# Designing a nanobody against a DUF4357 domain-containing protein

The target is a DUF4357 domain-containing protein from Bacillota.

Target sequence: MLLFMKRKSRKSGQVIEASCKRTNEGFVVLQGSHIETIDSESIPPGIKERRQRAKIDENGILQENILFRSPSYAAAFVIGGHVNGLVEWKTKDGVSLKEIENSEEN

Starting nanobody, numbered sequentially rather than by an antibody scheme: QVQLQESGGGLVQPGGSLRLSCAASGSTFRFALAGWYRQPPGKQREWVATIFSSGRANYADSVKGRFAISRDNAKNTVYLQMNDLKPEDTAVYYCNAYTRTNESWGQGTQVTVSS

Backbone model:
């Protein structure tokens, strides 16, 4: 399942547009995603370290696929801060992951 | 079932240009994400470019400034304009697209950059 995030960063003024793939192993942030370059103070320490190791070019474009075990860690990696991935990750039609998981329980 | 077909590959001299096309068939669809990948001889397939439904395009380091991905939604077609081609660009080029439900891959088109 393909999920998207698109938001304007107050920190950089850039539009952050990213995609991830929900798989049986977790959430894969895809190559070609735009990654916010400025960390917030709320960033989880493990995510901060992962962002420092990741192959991201000078324009913030991710050059590798990266697997995360949770949607919130995938979102935090993209945004550079603590966020709720269930709310932030959405289908192309704007349906949040939270809404999808609620419908899957029914 | 959506099927993707690449075209526009061929033999070109270094410094030359080619334009690849990726046409969708089998049904009308609006892809959410599309891209180009390539597999050089004896190497693993590598990412080249991505285009979002918004029209935003992003590139691998090795091709930025030389390649341009674009899309024509009316024709359900994605393009890759390749300029200033180099021998290391020799590969089979694959397009890929995500629909609402599926990821689809084309069969590939050969690009050979050689004197």
């Amino acid at each position: 399942m393909l999920l998207f995030m698109k938001r304007k960063s107050r920190k950089s003024g850039q539009v952050i547009e990213a995609s991830c793939k929900r798989t049986n192993e977790g959430f894969v942030v895809l190559q070609g995603s735009h990654i916010e370059t400025i960390d917030s103070e709320s960033i989880p320490p493990g995510i901060k370290e992962r962002r420092q190791r990741a192959k991201i070019d000078e324009n913030g474009i991710l050059q590798e696929n990266i697997l995360f075990r949770s949607p919130s860690y995938a979102a935090a990696f993209v945004i550079g801060g603590h966020v709720n991935g269930l709310v932030e990750w959405k289908t192309k039609d704007g349906v949040s992951l939270k809404e999808i998981e609620n419908s899957e329980e029914n | 079932q959506v099927q993707l077909q690449e075209s526009g590959g061929g033999l070109v001299q270094p410094g030359g240009s080619l334009r690849l096309s990726c046409a969708a068939s089998g049904s009308t669809f609006r892809f959410a994400l599309a891209g180009w990948y390539r597999q050089p001889p004896g190497k693993q397939r590598e990412w080249v470019a991505t285009i979002f439904s918004s029209g935003r395009a992003n590139y691998a380091d090795s091709v930025k400034g030389r390649f341009a991905i674009s899309r024509d939604n009316a024709k359900n077609t994605v393009y890759l304009q390749m300029n200033d081609l180099k021998p290391e660009d020799t590969a089979v080029y694959y397009c890929n697209a995500y629909t609402r439900t599926n990821e689809s891959w084309g069969q590939g088109t050969q690009v050979t950059v050689s004197s």

Every structure here, and every judgement that a mutation helps, harms or preserves binding, comes from computation rather than measurement.

## 1. Arg30Ser

Would the Arg30Ser variant bind the target more weakly than the starting nanobody, or more strongly?

Prediction: More strongly, most likely.

In the binder's CDR1 loop, Arg30 only grazes the target's Lys92, whereas serine forms a hydrogen bond with it. A short, neutral polar side chain plausibly suits a neighbouring lysine better than another positive charge does. This design becomes the running best.

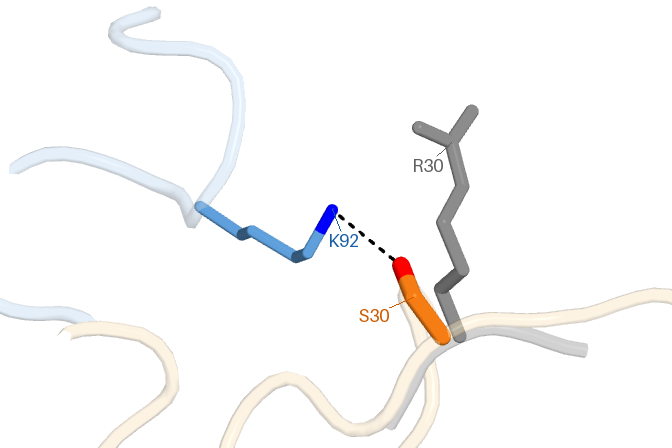
Arg30Ser beside the target's Lys92, with the old side chain in gray, the new one in orange and the target in blue. The close-ups each come from a single predicted structure, whose polar contacts are dashed; the description keeps to bonds found in a majority of the models.

## 2. Asn58Gln

How would you characterise the impact of Asn58Gln on the bound state?

Prediction: The bound state is greatly destabilised.

Asn58, in CDR2, rests against the target's Gly32 and Ile61 and hydrogen-bonds to the Gly32 backbone. Glutamine keeps the packing but loses the bond, perhaps because its extra carbon carries the amide too far. The binder's Arg56 also shifts its packing from target His34 to Glu17, and binder Lys64 loses its salt bridge to target Glu58. Asn58 stays.

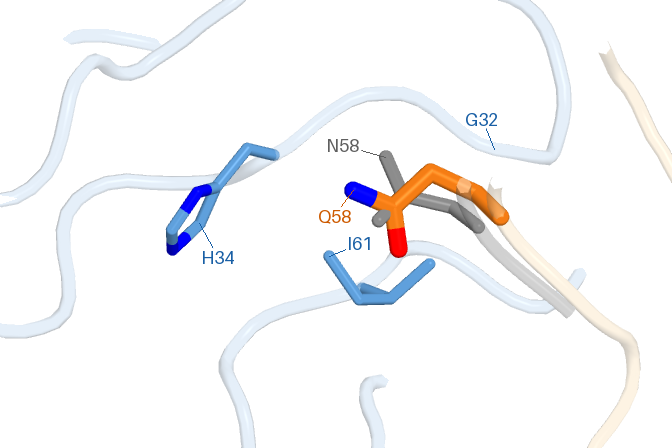
Asn58Gln with the target's Gly32, His34 and Ile61.

## 3. Thr101Tyr

What is the verdict on Thr101Tyr?

Prediction: Neutral.

Neither threonine nor tyrosine makes a lasting contact with the target from this CDR3 position, so the added ring seems to have little to offer. The binder's Asp61 stops packing against target Gln63, at no evident cost. The running best keeps Thr101.

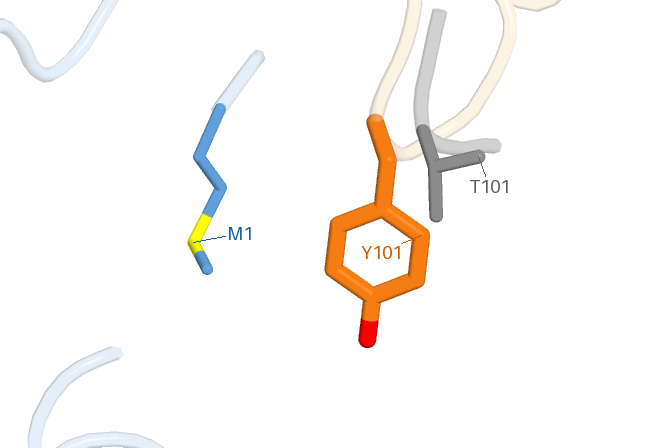
Thr101Tyr with the target's Met1.

## 4. Ala32Gly

What does Ala32Gly do to binding?

Prediction: Nothing notable; binding holds steady.

Ala32 in CDR1 sits against the target's Phe4 and Lys92. Glycine only brushes them, which suggests that the alanine's methyl group contributes little despite lying in the interface. The mutation is not carried forward.

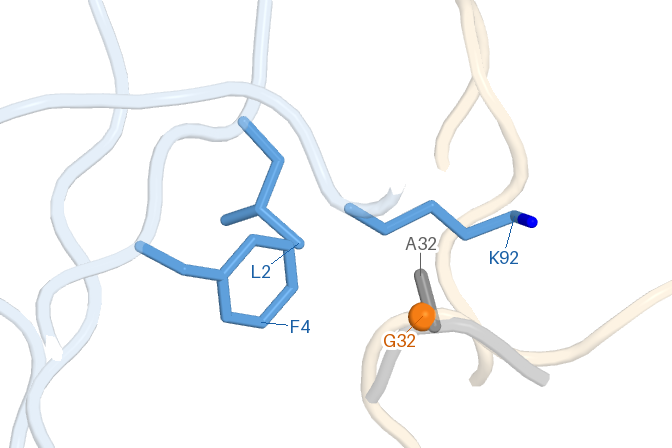
Ala32Gly with the target's Leu2, Phe4 and Lys92.

## 5. Leu33Asn

Would Leu33Asn make binding weaker than in the running best, or stronger?

Prediction: Much weaker, most likely.

Leu33 in CDR1 lies against the target's Leu2 and Phe4, hydrophobic residues on a strand. With asparagine, the complex cannot be modelled reliably, so the new contacts are unknown. The likely problem is a polar amide facing a greasy surface that cannot satisfy its hydrogen bonds. Leu33 stays.

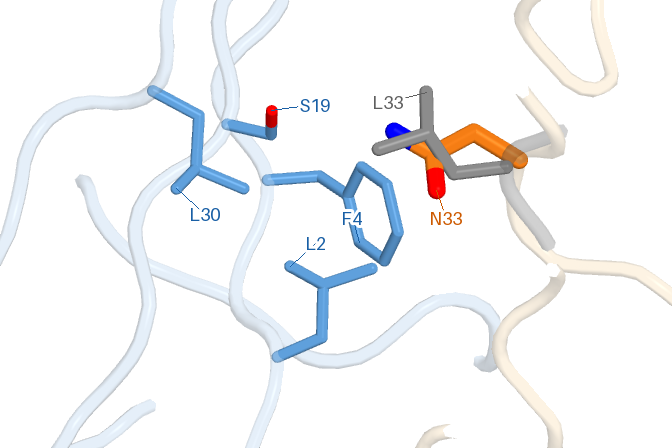
Leu33Asn with the target's Leu2, Phe4, Ser19 and Leu30.

## 6. Phe52Tyr

How does Phe52Tyr affect the bound state?

Prediction: The bound state is destabilised.

Phe52 in CDR2 presses against the target's Phe4, Glu17 and Ala18. Tyrosine touches the same residues, so the contacts alone do not explain the loss. Its hydroxyl may end up partly buried without a hydrogen-bond partner. The running best keeps phenylalanine.

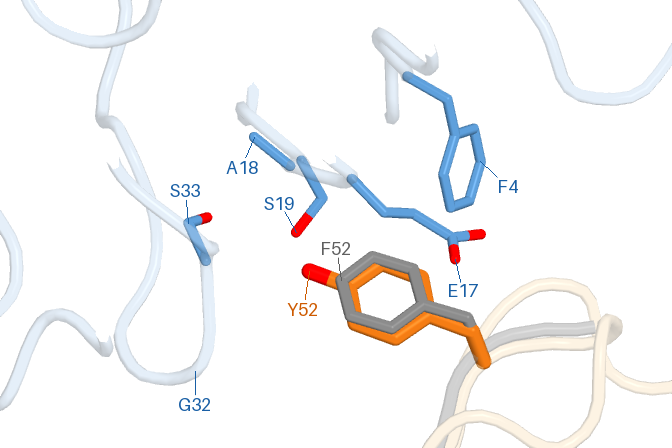
Phe52Tyr among target residues including Phe4, Glu17 and Ala18.

## 7. Leu33Trp

What is the verdict on Leu33Trp?

Prediction: Strongly detrimental.

Like leucine, tryptophan meets the target's Leu2 and Phe4, so no missing contact accounts for the drop. Its large, rigid ring system may simply fit poorly. Taken with Leu33Asn, this suggests that the position needs a suitable shape as well as hydrophobicity. Leu33 is retained.

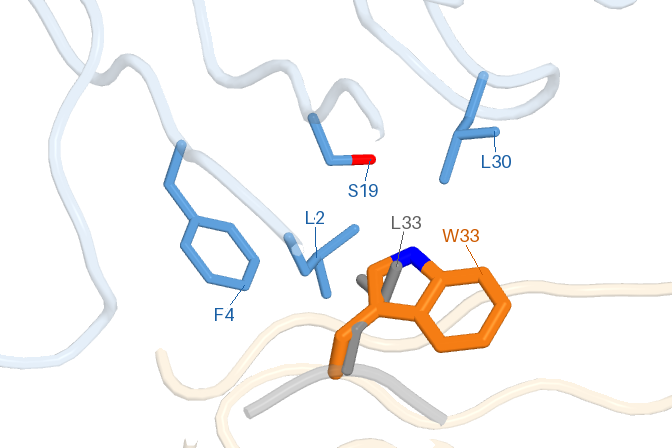
Leu33Trp with the target's Leu2, Phe4, Ser19 and Leu30.

## 8. Glu103Ser

What does Glu103Ser do to binding?

Prediction: It weakens binding.

Glu103 in CDR3 forms a salt bridge with the target's Lys21. Serine, shorter and uncharged, finds no stable partner, and the missing charge pair is the simplest explanation. Elsewhere, binder Ser30 loses its hydrogen bond to target Lys92, and binder Asp61 its packing against target Gln63. Glu103 stays.

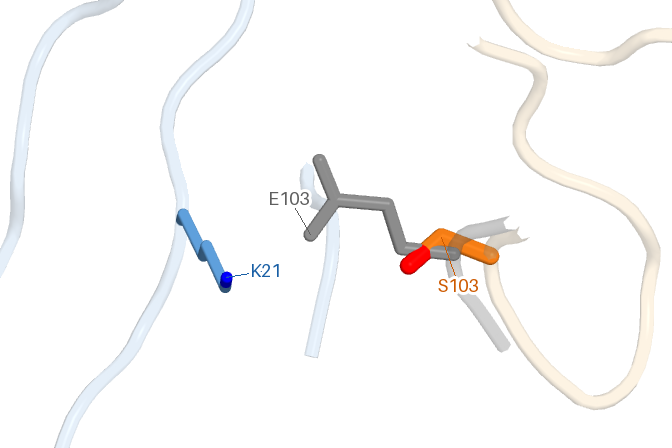
Glu103Ser with the target's Lys21.

## 9. Ala32Phe

Would the Ala32Phe variant bind more weakly than the running best, or more strongly?

Prediction: Far more weakly, most likely.

Phenylalanine contacts the target's Phe4 and Lys92, as alanine does. However, the hydrogen bond from binder Ser30 to Lys92 disappears, along with the packing of binder Asp61 against target Gln63. Since glycine is tolerated here, space is probably limited, and the ring may push the binder out of place. Ala32 stays.

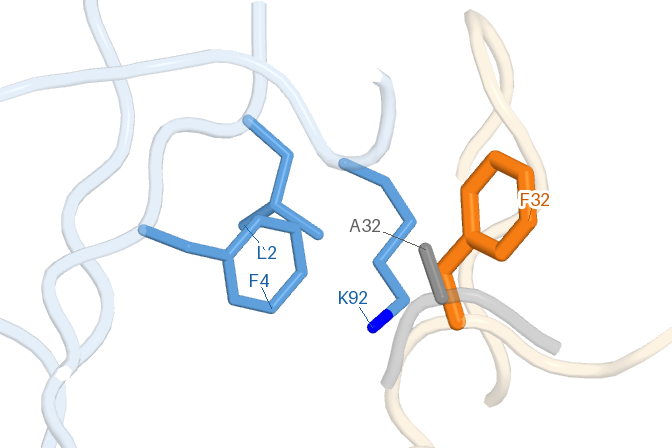
Ala32Phe with the target's Leu2, Phe4 and Lys92.

## 10. Tyr98Leu

How would you characterise the impact of Tyr98Leu on the bound state?

Prediction: The bound state is stabilised.

At this CDR3 position, tyrosine and leucine both lean on the target's Leu2 and Lys21. The difference appears further along the loop, where the binder's Arg100 gains a backbone-to-backbone hydrogen bond with target Leu2 and packs against target Thr91. The smaller side chain may let CDR3 settle closer while preserving the hydrophobic contact. Tyr98Leu joins Arg30Ser in the running best.

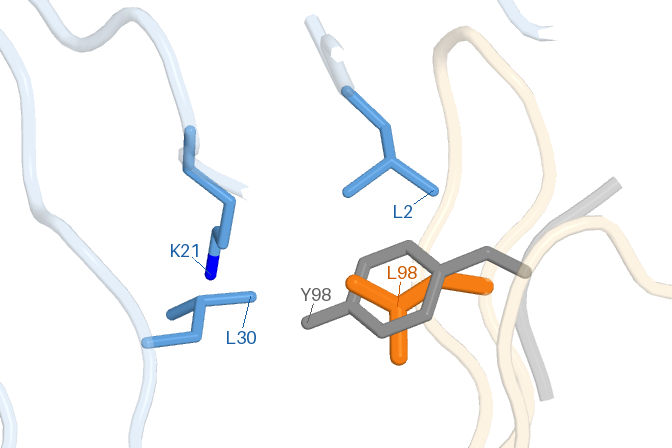
Tyr98Leu with the target's Leu2, Lys21 and Leu30.

## 11. Arg100Leu

What is the verdict on Arg100Leu?

Prediction: Neutral.

Leucine preserves this CDR3 residue's backbone hydrogen bond with target Leu2 and its contact with Thr91, and also reaches the target's Met1. That extra packing brings no clear gain, so the backbone may matter more here than the choice of side chain. Arg100 remains.

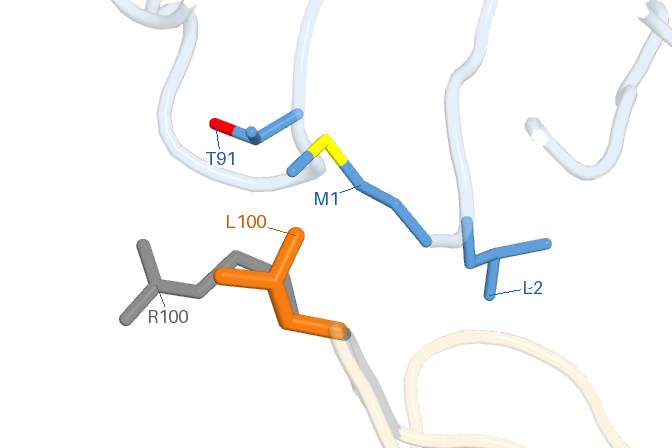
Arg100Leu with the target's Met1, Leu2 and Thr91.

## 12. Ser53Leu

What does Ser53Leu do to binding?

Prediction: Nothing notable; binding is about the same.

Ser53 in CDR2 scarcely reaches the target's Lys92. Leucine is long enough to pack against it, but the binder's Ser30 loses its hydrogen bond to that same lysine. The gain and loss may cancel. The running best keeps Ser53.

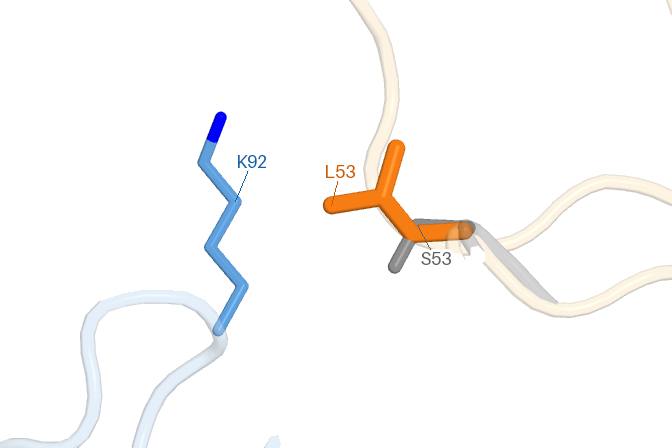
Ser53Leu with the target's Lys92.

## 13. Phe29Ser

Would Phe29Ser make binding weaker than in the running best, or stronger?

Prediction: Probably neither; roughly equal.

Swapping an aromatic ring for a small polar group is a big chemical change, but neither residue engages the target consistently from this CDR1 position. The interface seems indifferent to the swap, and Phe29 stays.

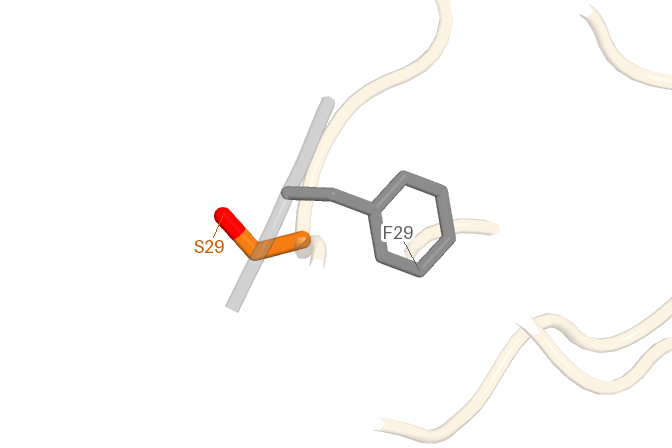
Phe29Ser, with no target residue near enough to be drawn.

## 14. Asn58Ile

How does Asn58Ile affect the bound state?

Prediction: The bound state is severely destabilised.

Isoleucine's side chain cannot reproduce the hydrogen bond from Asn58 to the backbone of target Gly32. The variant yields no dependable bound arrangement, so whether it still packs against target Gly32 and Ile61 is unclear. Alongside Asn58Gln, this points to a need for both a polar group and a particular reach. Asn58 is retained.

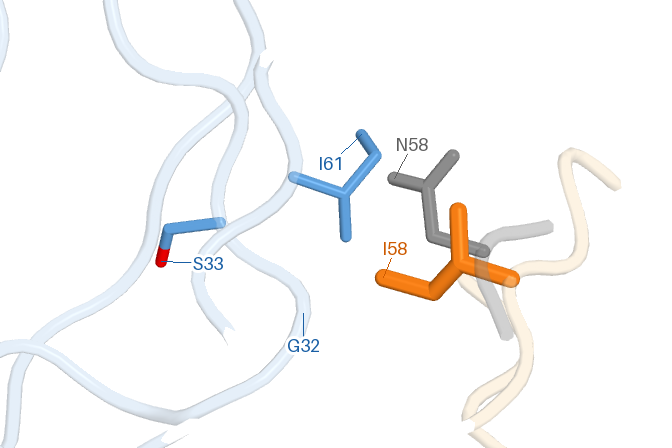
Asn58Ile with the target's Gly32, Ser33 and Ile61.

## 15. Ser30Asn

What is the verdict on Ser30Asn?

Prediction: Neutral.

Asparagine hydrogen-bonds to the target's Lys92 just as serine does. Both are compact, uncharged and able to accept a hydrogen bond, which may be what sets them apart from the original arginine. Ser30 remains in the running best.

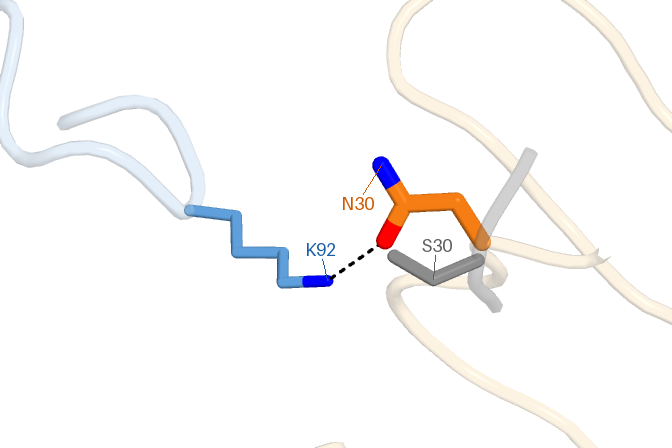
Ser30Asn with the target's Lys92.

## 16. Phe52Asn

What does Phe52Asn do to binding?

Prediction: It weakens binding sharply.

The mutation removes the ring that covers the target's Phe4, Glu17 and Ala18, and the binder can no longer be placed with confidence. A small amide probably cannot replace that broad nonpolar surface. Tyrosine, which keeps the ring, carries a smaller penalty, consistent with this reading. Phe52 stays.

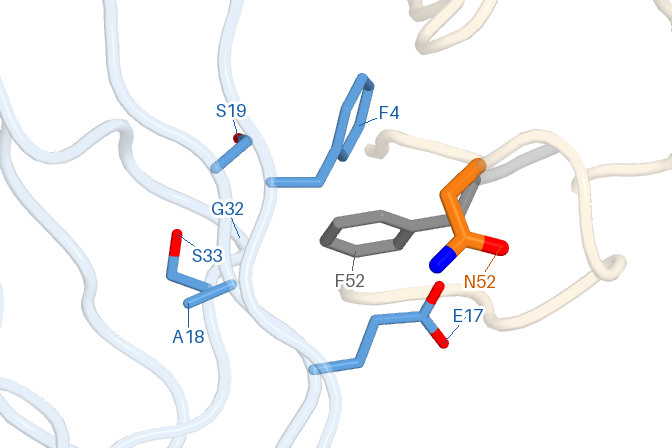
Phe52Asn laid onto the earlier design's pose, with target residues including Phe4, Glu17 and Ala18.

## 17. Phe31Ile

Would the Phe31Ile variant bind more weakly than the running best, or more strongly?

Prediction: More strongly, most likely.

Phe31 in CDR1 makes only glancing contact with the target's Lys92. After the mutation, the backbones of binder Ile31 and Phe29 both hydrogen-bond to that lysine, while Ser30 gives up its own bond. Because the new bonds come from the main chain, isoleucine probably acts indirectly, by changing how the loop sits. The mutation is carried forward.

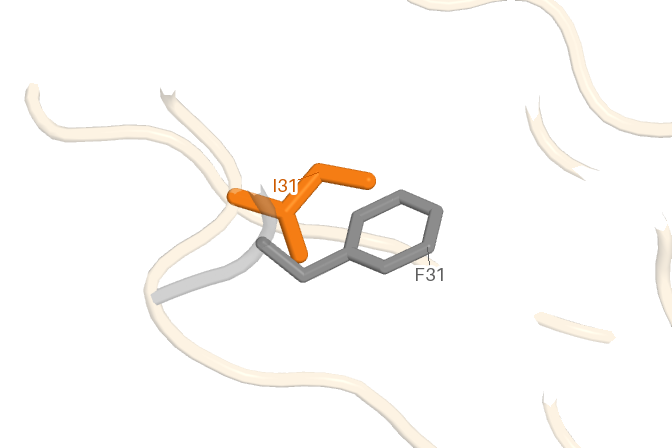
Phe31Ile, with no target residue near enough to be drawn.

## What this target wants from a binder

The best design overall combines Arg30Ser, Phe31Ile and Tyr98Leu. It is predicted to bind far better than the starting nanobody, and its interface is modelled with confidence.

Final sequence: QVQLQESGGGLVQPGGSLRLSCAASGSTFSIALAGWYRQPPGKQREWVATIFSSGRANYADSVKGRFAISRDNAKNTVYLQMNDLKPEDTAVYYCNALTRTNESWGQGTQVTVSS

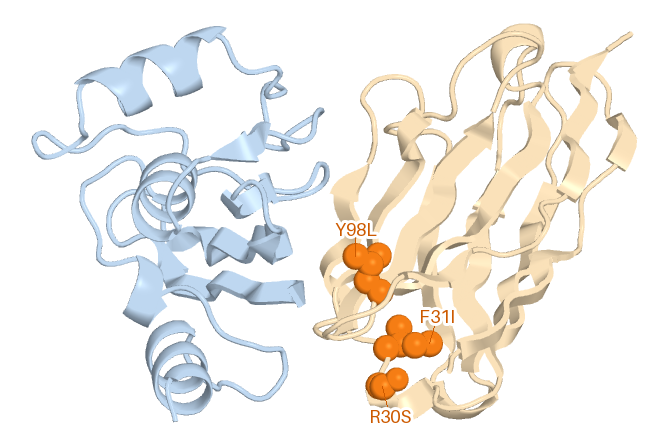
The whole final complex, with the target in pale blue, the binder in pale orange and the side chains changed by Arg30Ser, Phe31Ile and Tyr98Leu as orange spheres.

The predictions favor closely fitted hydrophobic side chains over the target's Leu2 and Phe4. On the binder, that means leucine at 33, phenylalanine at 52, leucine rather than tyrosine at 98, and something as small as alanine or glycine at 32.

Around that patch, they favor well-placed polar groups: binder Asn58 for the backbone of target Gly32, and binder Glu103 for target Lys21. Near the target's Lys92, they prefer a small neutral polar residue at binder position 30 and isoleucine over phenylalanine at 31. Backbone bonds deserve attention too, since predicted gains coincide with new ones from CDR1 to target Lys92 and from CDR3 to target Leu2.

The binder's Trp47, Ser54, Arg56, Tyr59, Asp61 and Lys64 also contact the target, but no design tests their importance. The substitutions tried at binder positions 29, 53, 100 and 101 make little predicted difference.

The changes to avoid in the binder, according to the predictions, are a positive arginine at 30, a bulky ring at 32 or 33, added polarity at 33 or 52, a longer or nonpolar replacement for Asn58, and loss of the negative charge at 103.